Minibinder substitutions against a Pseudomonas DUF4253 protein

The target was a DUF4253 domain-containing protein from Pseudomonas, possibly a single domain of it.

Target sequence: MESPICLRNFTRMVAGTSFEDACAHGLTLDEQALQEWIGYQNNPISLLEQPLSALLVPVQQSCQALAAFPNGYFTSDLDPAKNFAVARHFSEVHGYELMGVGASYIGFVRAEPPDISHANVVAKDFCALYNTSDEDLQTRISAVAQAISGRTHLWLRYVE

Starting binder sequence: ERIDIEIYGVPTVDDAFLIVLDIQKLLQRRAIERNEVILVTSTFKENEEGKVDISLRIDIDPLN

Here is the predicted structure of the unmutated complex.
């Protein structure tokens, strides 16, 4: 079983990768993709008929469960180290726990759904991750916060 | 080792997410205690009553 090699490689790969590095990657979310994401926030079951995967390793950090996830095939995709940095950030700052990774989205769960005030704080990080222009920023923060508020789940797209 | 779990009739999707998270936390504790790597694959499906059915496939391997 090659698990020790995979864990060592992942640990080396995630060293030094920050949420800011993931934001600098330059993911984009055009209006059609944003509406699709809002749809999944409103009705997550339509996304969830596809499998989610979580790899649990003998360490205390649940975000290390990303070690089994595939590398992106396109330059616009987040690599596993950046996905780890995003998951760590949303866990440590916003209290979202990693549930799993699907084909295009990372899934998170928070035991206490955020109120609108917290949802706005989460939405600011969302917009930073997806390279939101200054012109669109306040409108997007509002729309994203409404899709997050009152719900225990959060989806984050990691592919273009 | 493989474990398959089916859970039927969960009232809401949010309840289903919390159930899976709780199971993963228990499996995380096992992974630490036994030095194992555990892959959890989950799917969620809405049944005709609007409730959620969960399928979990859990693959457990030694880390050594």
């Amino acid at each position: 079983m090659e698990s020790p090699i995979c864990l060592r490689n992942f640990t080396r790969m995630v060293a030094g990768t920050s949420f800011e590095d993931a934001c600098a990657h330059g993911l984009t979310l055009d209006e059609q993709a944003l509406q699709e994401w809002i749809g999944y926030q409103n009705n997550p079951i339509s996304l969830l008929e596809q499998p989610l995967s979580a790899l649990l390793v003998p360490v205390q950090q649940s975000c290390q469960a990303l070690a089994a996830f595939p590398n992106g095939y396109f330059t616009s995709d987040l690599d596993p180290a950046k996905n780890f940095a995003v998951a760590r950030h949303f866990s440590e700052v916003h209290g979202y726990e990693l549930m799993g990774v699907g084909a295009s989205y990372i899934g998170f769960v928070r035991a206490e759904p955020p109120d609108i005030s917290h949802a706005n704080v989460v939405a600011k990080d969302f917009c930073a991750l997806y390279n939101t222009s200054d012109e669109d920023l306040q409108t997007r923060i509002s729309a994203v916060a409404q899709a997050i508020s009152g719900r225990t789940h959060l989806w984050l797209r990691y592919v273009e | 080792e493989r474990i398959d779990i089916e859970i039927y009739g969960v009232p809401t999707v949010d309840d289903a997410f919390l159930i899976v998270l709780d199971i993963q936390k228990l499996l995380q504790r096992r992974a630490i205690e036994r030095n194992e790597v555990i892959l959890v694959t989950s799917t969620f499906k809405e049944n005709e009553e609007g409730k959620v059915d969960i399928s979990l496939r859990i693959d457990i391997d030694p880390l050594n």

All structures and effects on binding described here were computed, and none was measured.

Round 1 made the substitution D61E in the binder's third strand, where the aspartate only grazed the target's M1. Predicted binding was about the same as for the parent sequence, meaning the best design so far, so the parent was kept. The longer glutamate rested against M1, but this contact at the target's terminus apparently counted for little.

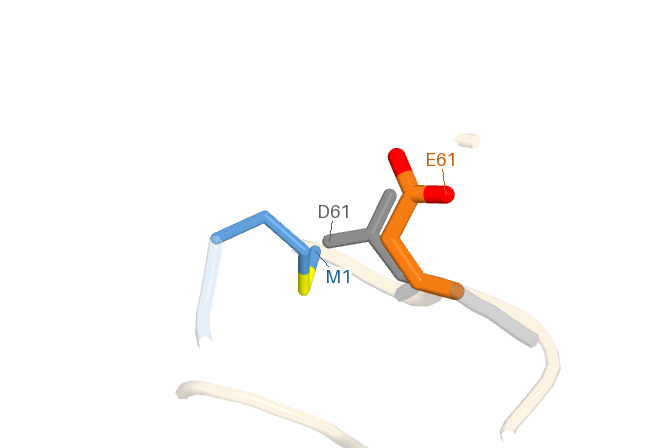
D61E beside the target's M1, with the old side chain in gray, the new one in orange and target residues in blue. Dashes in these pictures mark polar contacts in a single prediction; the text goes by what most predictions agree on, which may be fewer bonds.

Round 2 tried E46Q in the binder's second strand, at a glutamate that just reached the target's I45. This left predicted binding essentially unchanged and was not retained. Glutamine lay more fully against I45, yet neither that contact nor the removal of a charge seemed to matter.

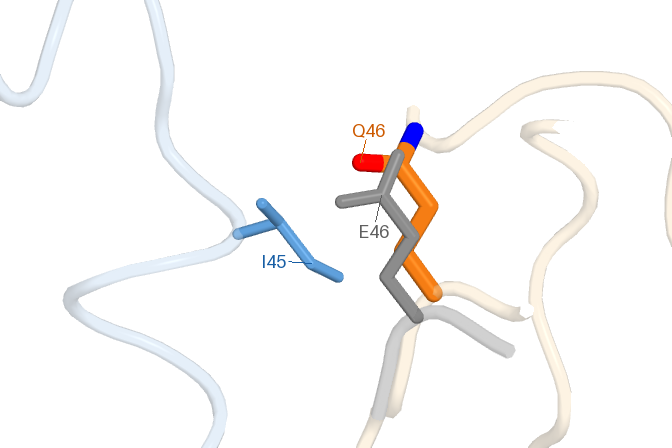
E46Q and the target's I45.

In round 3, L21K replaced a leucine on the binder's first helix that lay against the target's E97 and V109. Predicted binding was stronger, and the variant became the parent sequence. Lysine kept both contacts and added a hydrogen bond to the backbone of the target's L98. Its hydrocarbon stem and charged tip probably suited a site that combines a nonpolar valine with an acidic glutamate.

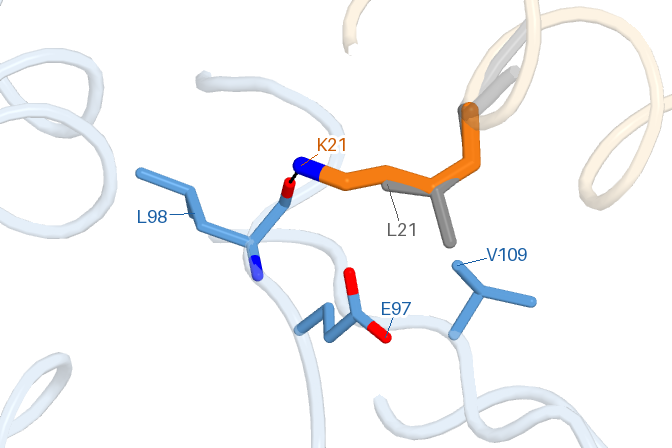
L21K with the target's E97, L98 and V109.

Round 4 introduced F44I in the second strand, where phenylalanine met the target's L48 through both side-chain contact and a backbone hydrogen bond. The prediction for binding hardly moved, and the parent stood. Isoleucine preserved both interactions, and the binder's K45 settled against the target's E49. On the binder's helix, however, V13 lost the target's P44, D14 its hydrogen bond to H153, and L18 its contact with V109. Gains and losses may have cancelled.

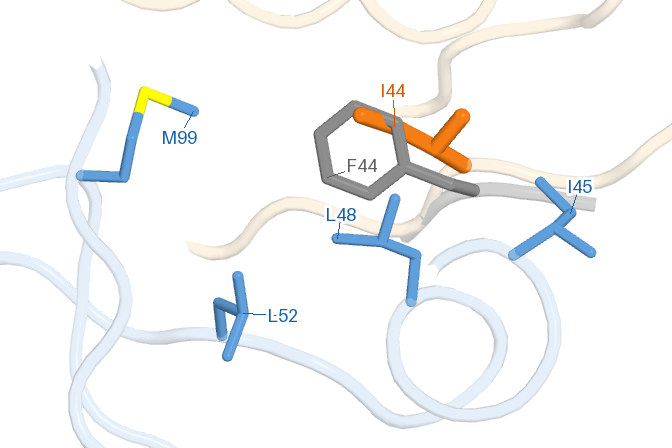
F44I among the target's I45, L48, L52 and M99.

Round 5 tested L39I, at a second-strand leucine resting on the target's L55. With no real difference in predicted binding, the substitution was set aside. Isoleucine made the same contact, suggesting that either branching pattern could cover this nonpolar spot.

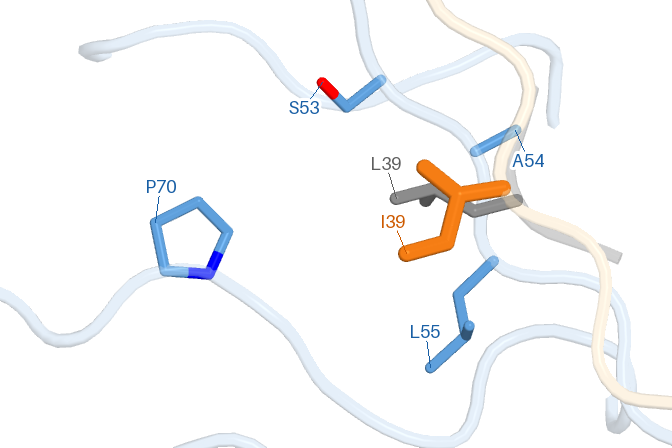
L39I near the target's S53, A54, L55 and P70.

Round 6 combined K21F and F44M. The lysine had contacted the target's E97 and V109 and bonded to the L98 backbone, while the phenylalanine had engaged L48. The pair gave similar predicted binding and was not adopted. F21 kept the side-chain contacts without the hydrogen bond, and M44 held L48 while reaching the target's I45. Elsewhere, the binder's V13, V20 and V37 gained nonpolar contacts, but the salt bridge from its K25 to the target's E97 disappeared, as did the D14 bond to H153 and the L18 contact with V109. Extra packing may have offset the polar losses, so the K21 hydrogen bond did not appear indispensable.

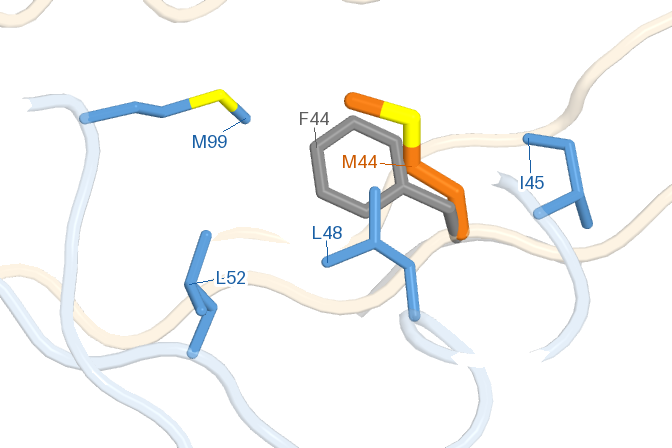
F44M with the target's I45, L48, L52 and M99.

The substitution in round 7 was I38G, at a second-strand residue that met the target's L56 with its side chain and a backbone hydrogen bond. Predicted binding stayed level, and the parent was retained. Glycine kept the backbone bond, and the binder's L27 now touched L56, although its V37 lost the target's L55. The side chain was probably expendable because strand pairing survived and another residue covered L56.

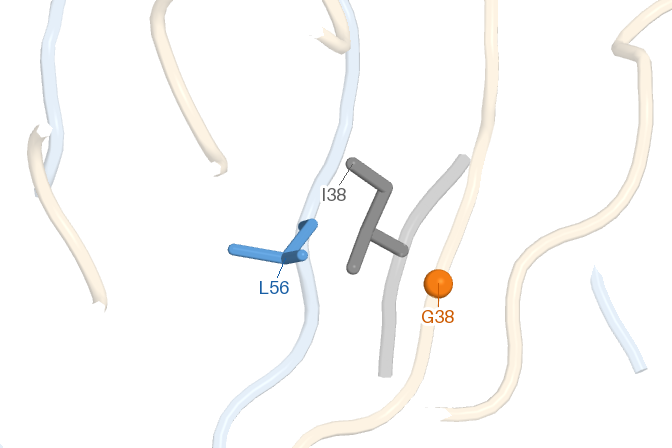
I38G and the target's L56.

Round 8 paired A31Y in the first helix with E36K in the second strand. Both original residues sat at the fringe of the target's L56, V57 and P58. Predicted binding came out weaker, and both were discarded. The tyrosine found no lasting target contact, the lysine only brushed L56 and P58, and the binder's L63 lost P58. New contacts from the binder's Q24 to L56 and its E46 to I45 did not compensate. Added bulk or the reversed charge may have disturbed this edge, but the two effects could not be separated.

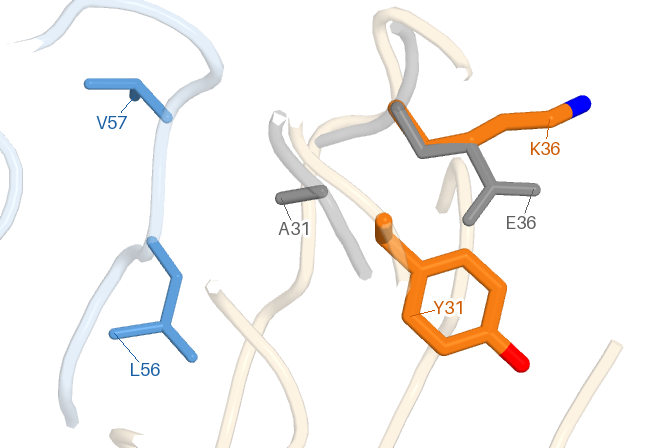
E36K and A31Y near the target's L56 and V57.

Round 9 made F17M on the first helix, where the ring lay among the target's P44, L48, M99, V109, H153 and W155. The result was stronger predicted binding, and this became the new parent sequence. Methionine kept all those contacts except P44, while the binder's V20 and F44 both gained contact with the target's M99. A slimmer, flexible side chain probably let its neighbors close in around this largely hydrophobic patch.

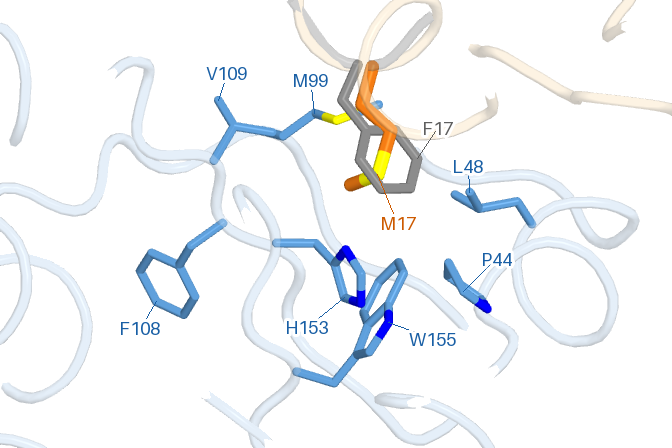
F17M among the target's P44, L48, M99, F108, V109, H153 and W155.

Round 10 brought together A31S and L63F. The helix alanine had skimmed the target's V57 and P58, and the leucine, in the binder's tail, had rested on P4, L7 and P58. Predicted binding was comparable to the parent's, so neither was carried forward. Serine remained marginal, and phenylalanine exchanged the leucine's partners for the target's L55. The binder's D14 also lost its bond to H153, and M17 its contact with W155. The tail seemed able to use either nonpolar resting place.

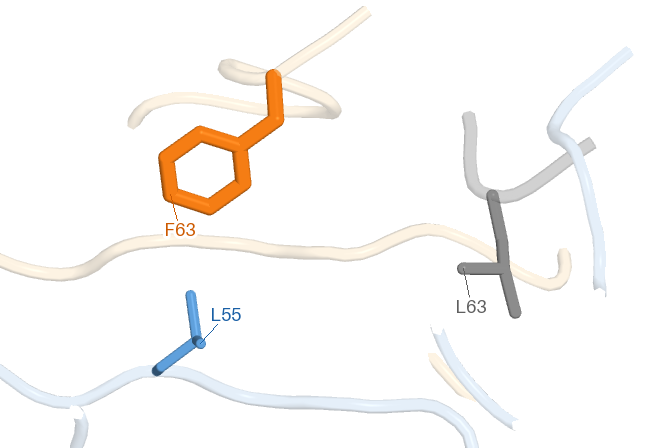
L63F beside the target's L55, with the old binder laid onto the new pose.

In round 11, Q28K altered a first-helix glutamine that hydrogen bonded to the backbone of the target's V57 and V59. No appreciable change in predicted binding followed, and glutamine stayed. Lysine made the same bonds, which suggested that either long hydrogen-bond donor could serve here.

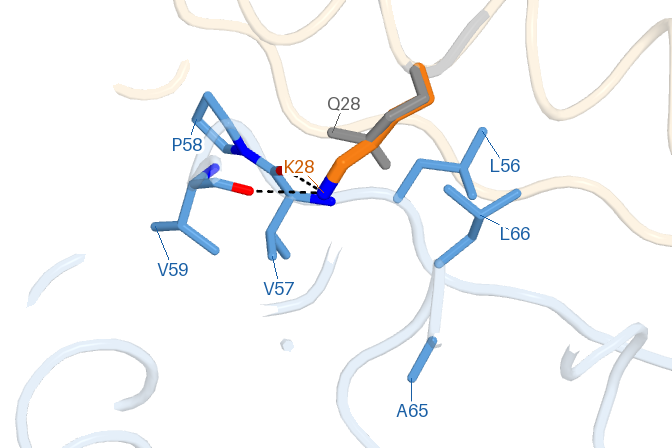
Q28K with the target's L56, V57, P58, V59, A65 and L66.

Round 12 tried K45H, at a second-strand lysine in slight contact with the target's I45 and E49. The variant matched the parent in predicted binding and was dropped. Histidine lay against E49, but the closer contact may merely have made up for losing a positive charge near that glutamate.

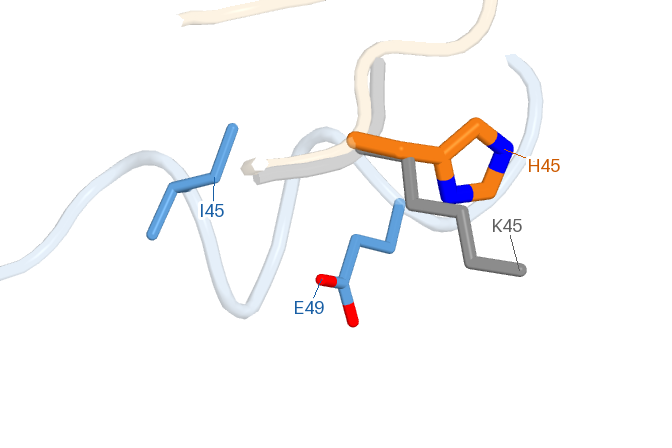
K45H beside the target's I45 and E49.

Round 13 placed D59F in the third strand, where the aspartate had no consistent contact with the target. Predicted binding was much as before, and the parent was kept. The ring also failed to engage the target, the likely reason it made so little difference. Elsewhere, the binder's T41 gained a hydrogen bond to the target's S53, while its V20 lost M99.

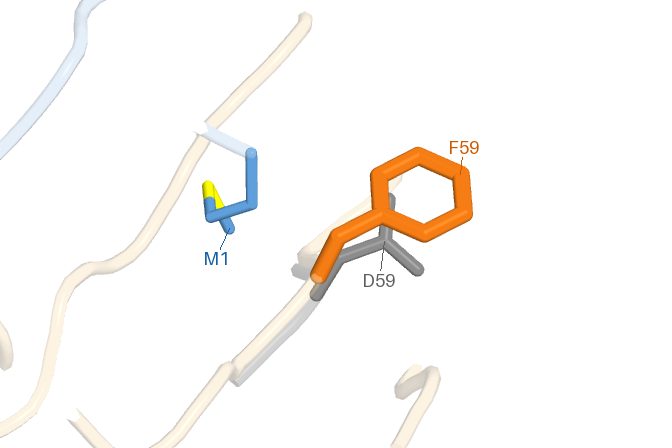
D59F and the target's M1.

Round 14 made V37I, at a second-strand valine touching the target's M1 and L55. It was neutral for predicted binding and was not kept. Isoleucine had the same partners, so its extra carbon apparently found little more to cover.

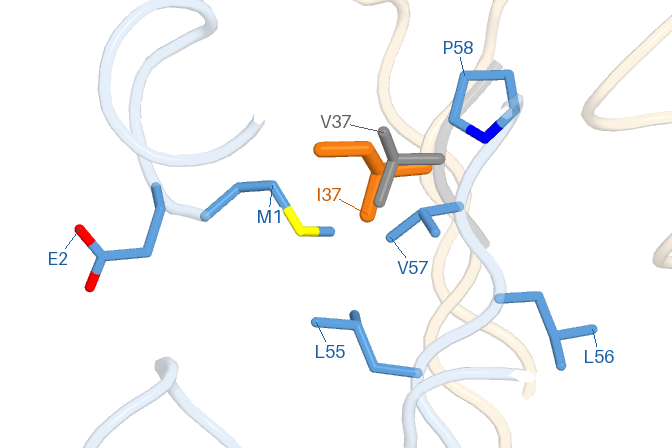
V37I near the target's M1, E2, L55, L56, V57 and P58.

Round 15 tested I32F on the first helix, where isoleucine lay along the target's P58, V59 and Q60. Again the parent stood, with predicted binding about equal. Phenylalanine retained V59 and Q60 but lost P58, suggesting that this loop tolerated a larger residue without rewarding it.

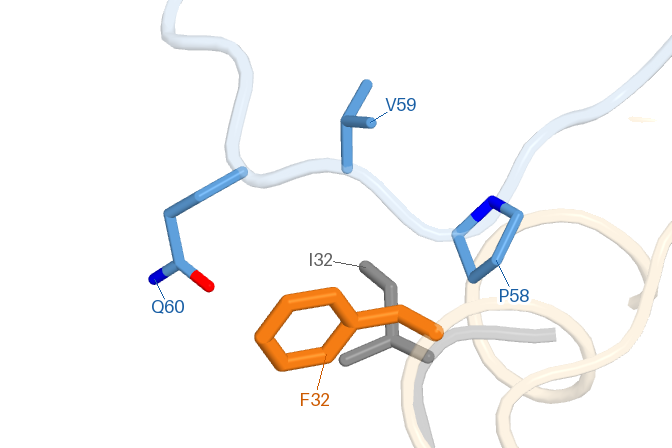
I32F with the target's P58, V59 and Q60.

Round 16 joined T43V and F44I in the second strand. The threonine had touched the target's P51, and the phenylalanine had contacted L48 and M99, with a backbone hydrogen bond to L48. Together they made predicted binding stronger, and both entered the parent sequence. V43 reached the target's E49 as well as P51. I44 lay against I45 and L48, leaving M99, and formed backbone bonds to both L48 and E49. The binder's T41 gained contact with P51 and a bond to S53, and its K45 met E49. On the helix, V13 lost the target's P44, D14 its bond to H153, and M17 its contact with W155.

Valine and isoleucine both favor extended strands, and closer strand pairing plausibly outweighed those losses. F44I alone had been neutral, but that was before F17M, and T43V was never tried alone, so neither could take sole credit.

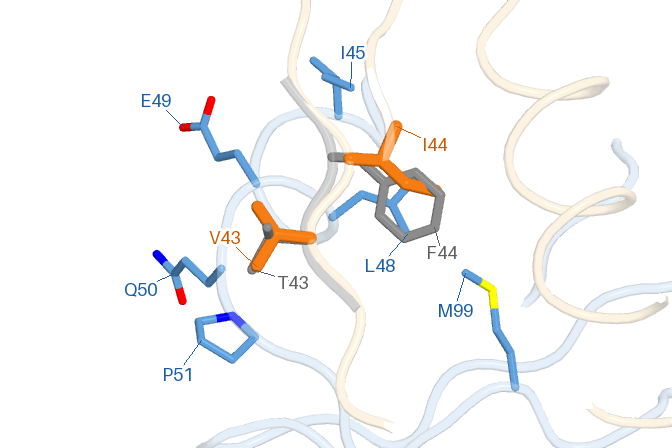
F44I and T43V along the target's I45, L48, E49, Q50, P51 and M99.

Round 17 combined L18P and E36P. The helix leucine had covered the target's V109 and A111, while the strand glutamate had only skirted L56, V57 and P58. Predicted binding was far weaker, and the parent was retained. The variant could not be placed reliably on the target, so no new contacts could be read. Proline lacks a backbone hydrogen-bond donor and restricts the chain, so it may have disrupted the helix, the strand or both.

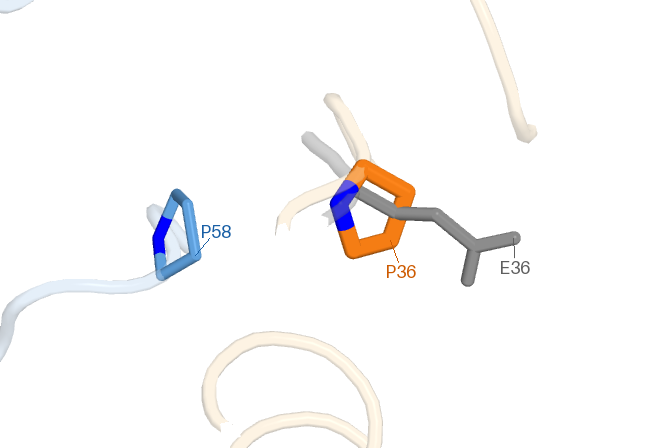
E36P near the target's P58, with the variant laid onto the earlier design's pose.

The best design overall came from round 16 and carried F17M, L21K, T43V and F44I. Its interface was modelled with confidence, and its predicted binding was far stronger than that of the starting binder.

Final binder sequence: ERIDIEIYGVPTVDDAMLIVKDIQKLLQRRAIERNEVILVTSVIKENEEGKVDISLRIDIDPLN

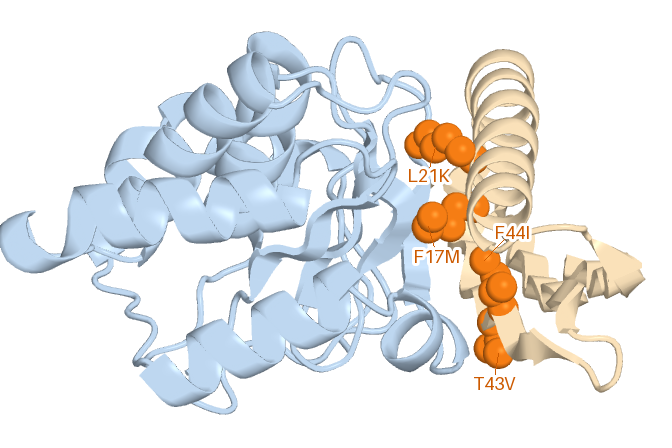
The whole final complex, with the target in pale blue, the binder in pale orange and the side chains that differ from the start as orange spheres.

Taken together, the predictions favored a binder that set a helix and a strand against this target. On the helix, they preferred flexible methionine to phenylalanine at position 17, facing the target's L48, M99 and H153, with nonpolar L18 and V20 covering V109, A111 and M99. At position 21, lysine beside the target's E97 did better than leucine, although phenylalanine was tolerated alongside F44M. Polar binder residues completed this face: D14 bonded to the target's T152, Q24 to the M99 backbone and Q28 to the V57 backbone, while K25 formed a salt bridge with E97. Of those positions, only 28 was varied, and it also accepted lysine.

On the strand, the predictions favored backbone pairing from binder positions 38, 40, 42 and 44 to the target's L56, A54, L52, L48 and E49, with valine and isoleucine together at 43 and 44 and aliphatic residues at 37 and 39 over L55. The substitutions tried at peripheral positions 32, 45, 46, 59 and 61 offered no predicted gain. The combinations to avoid were a bulky residue at 31 with a charge reversal at 36 and, above all, prolines at 18 and 36, within the helix and strand that carried the interface.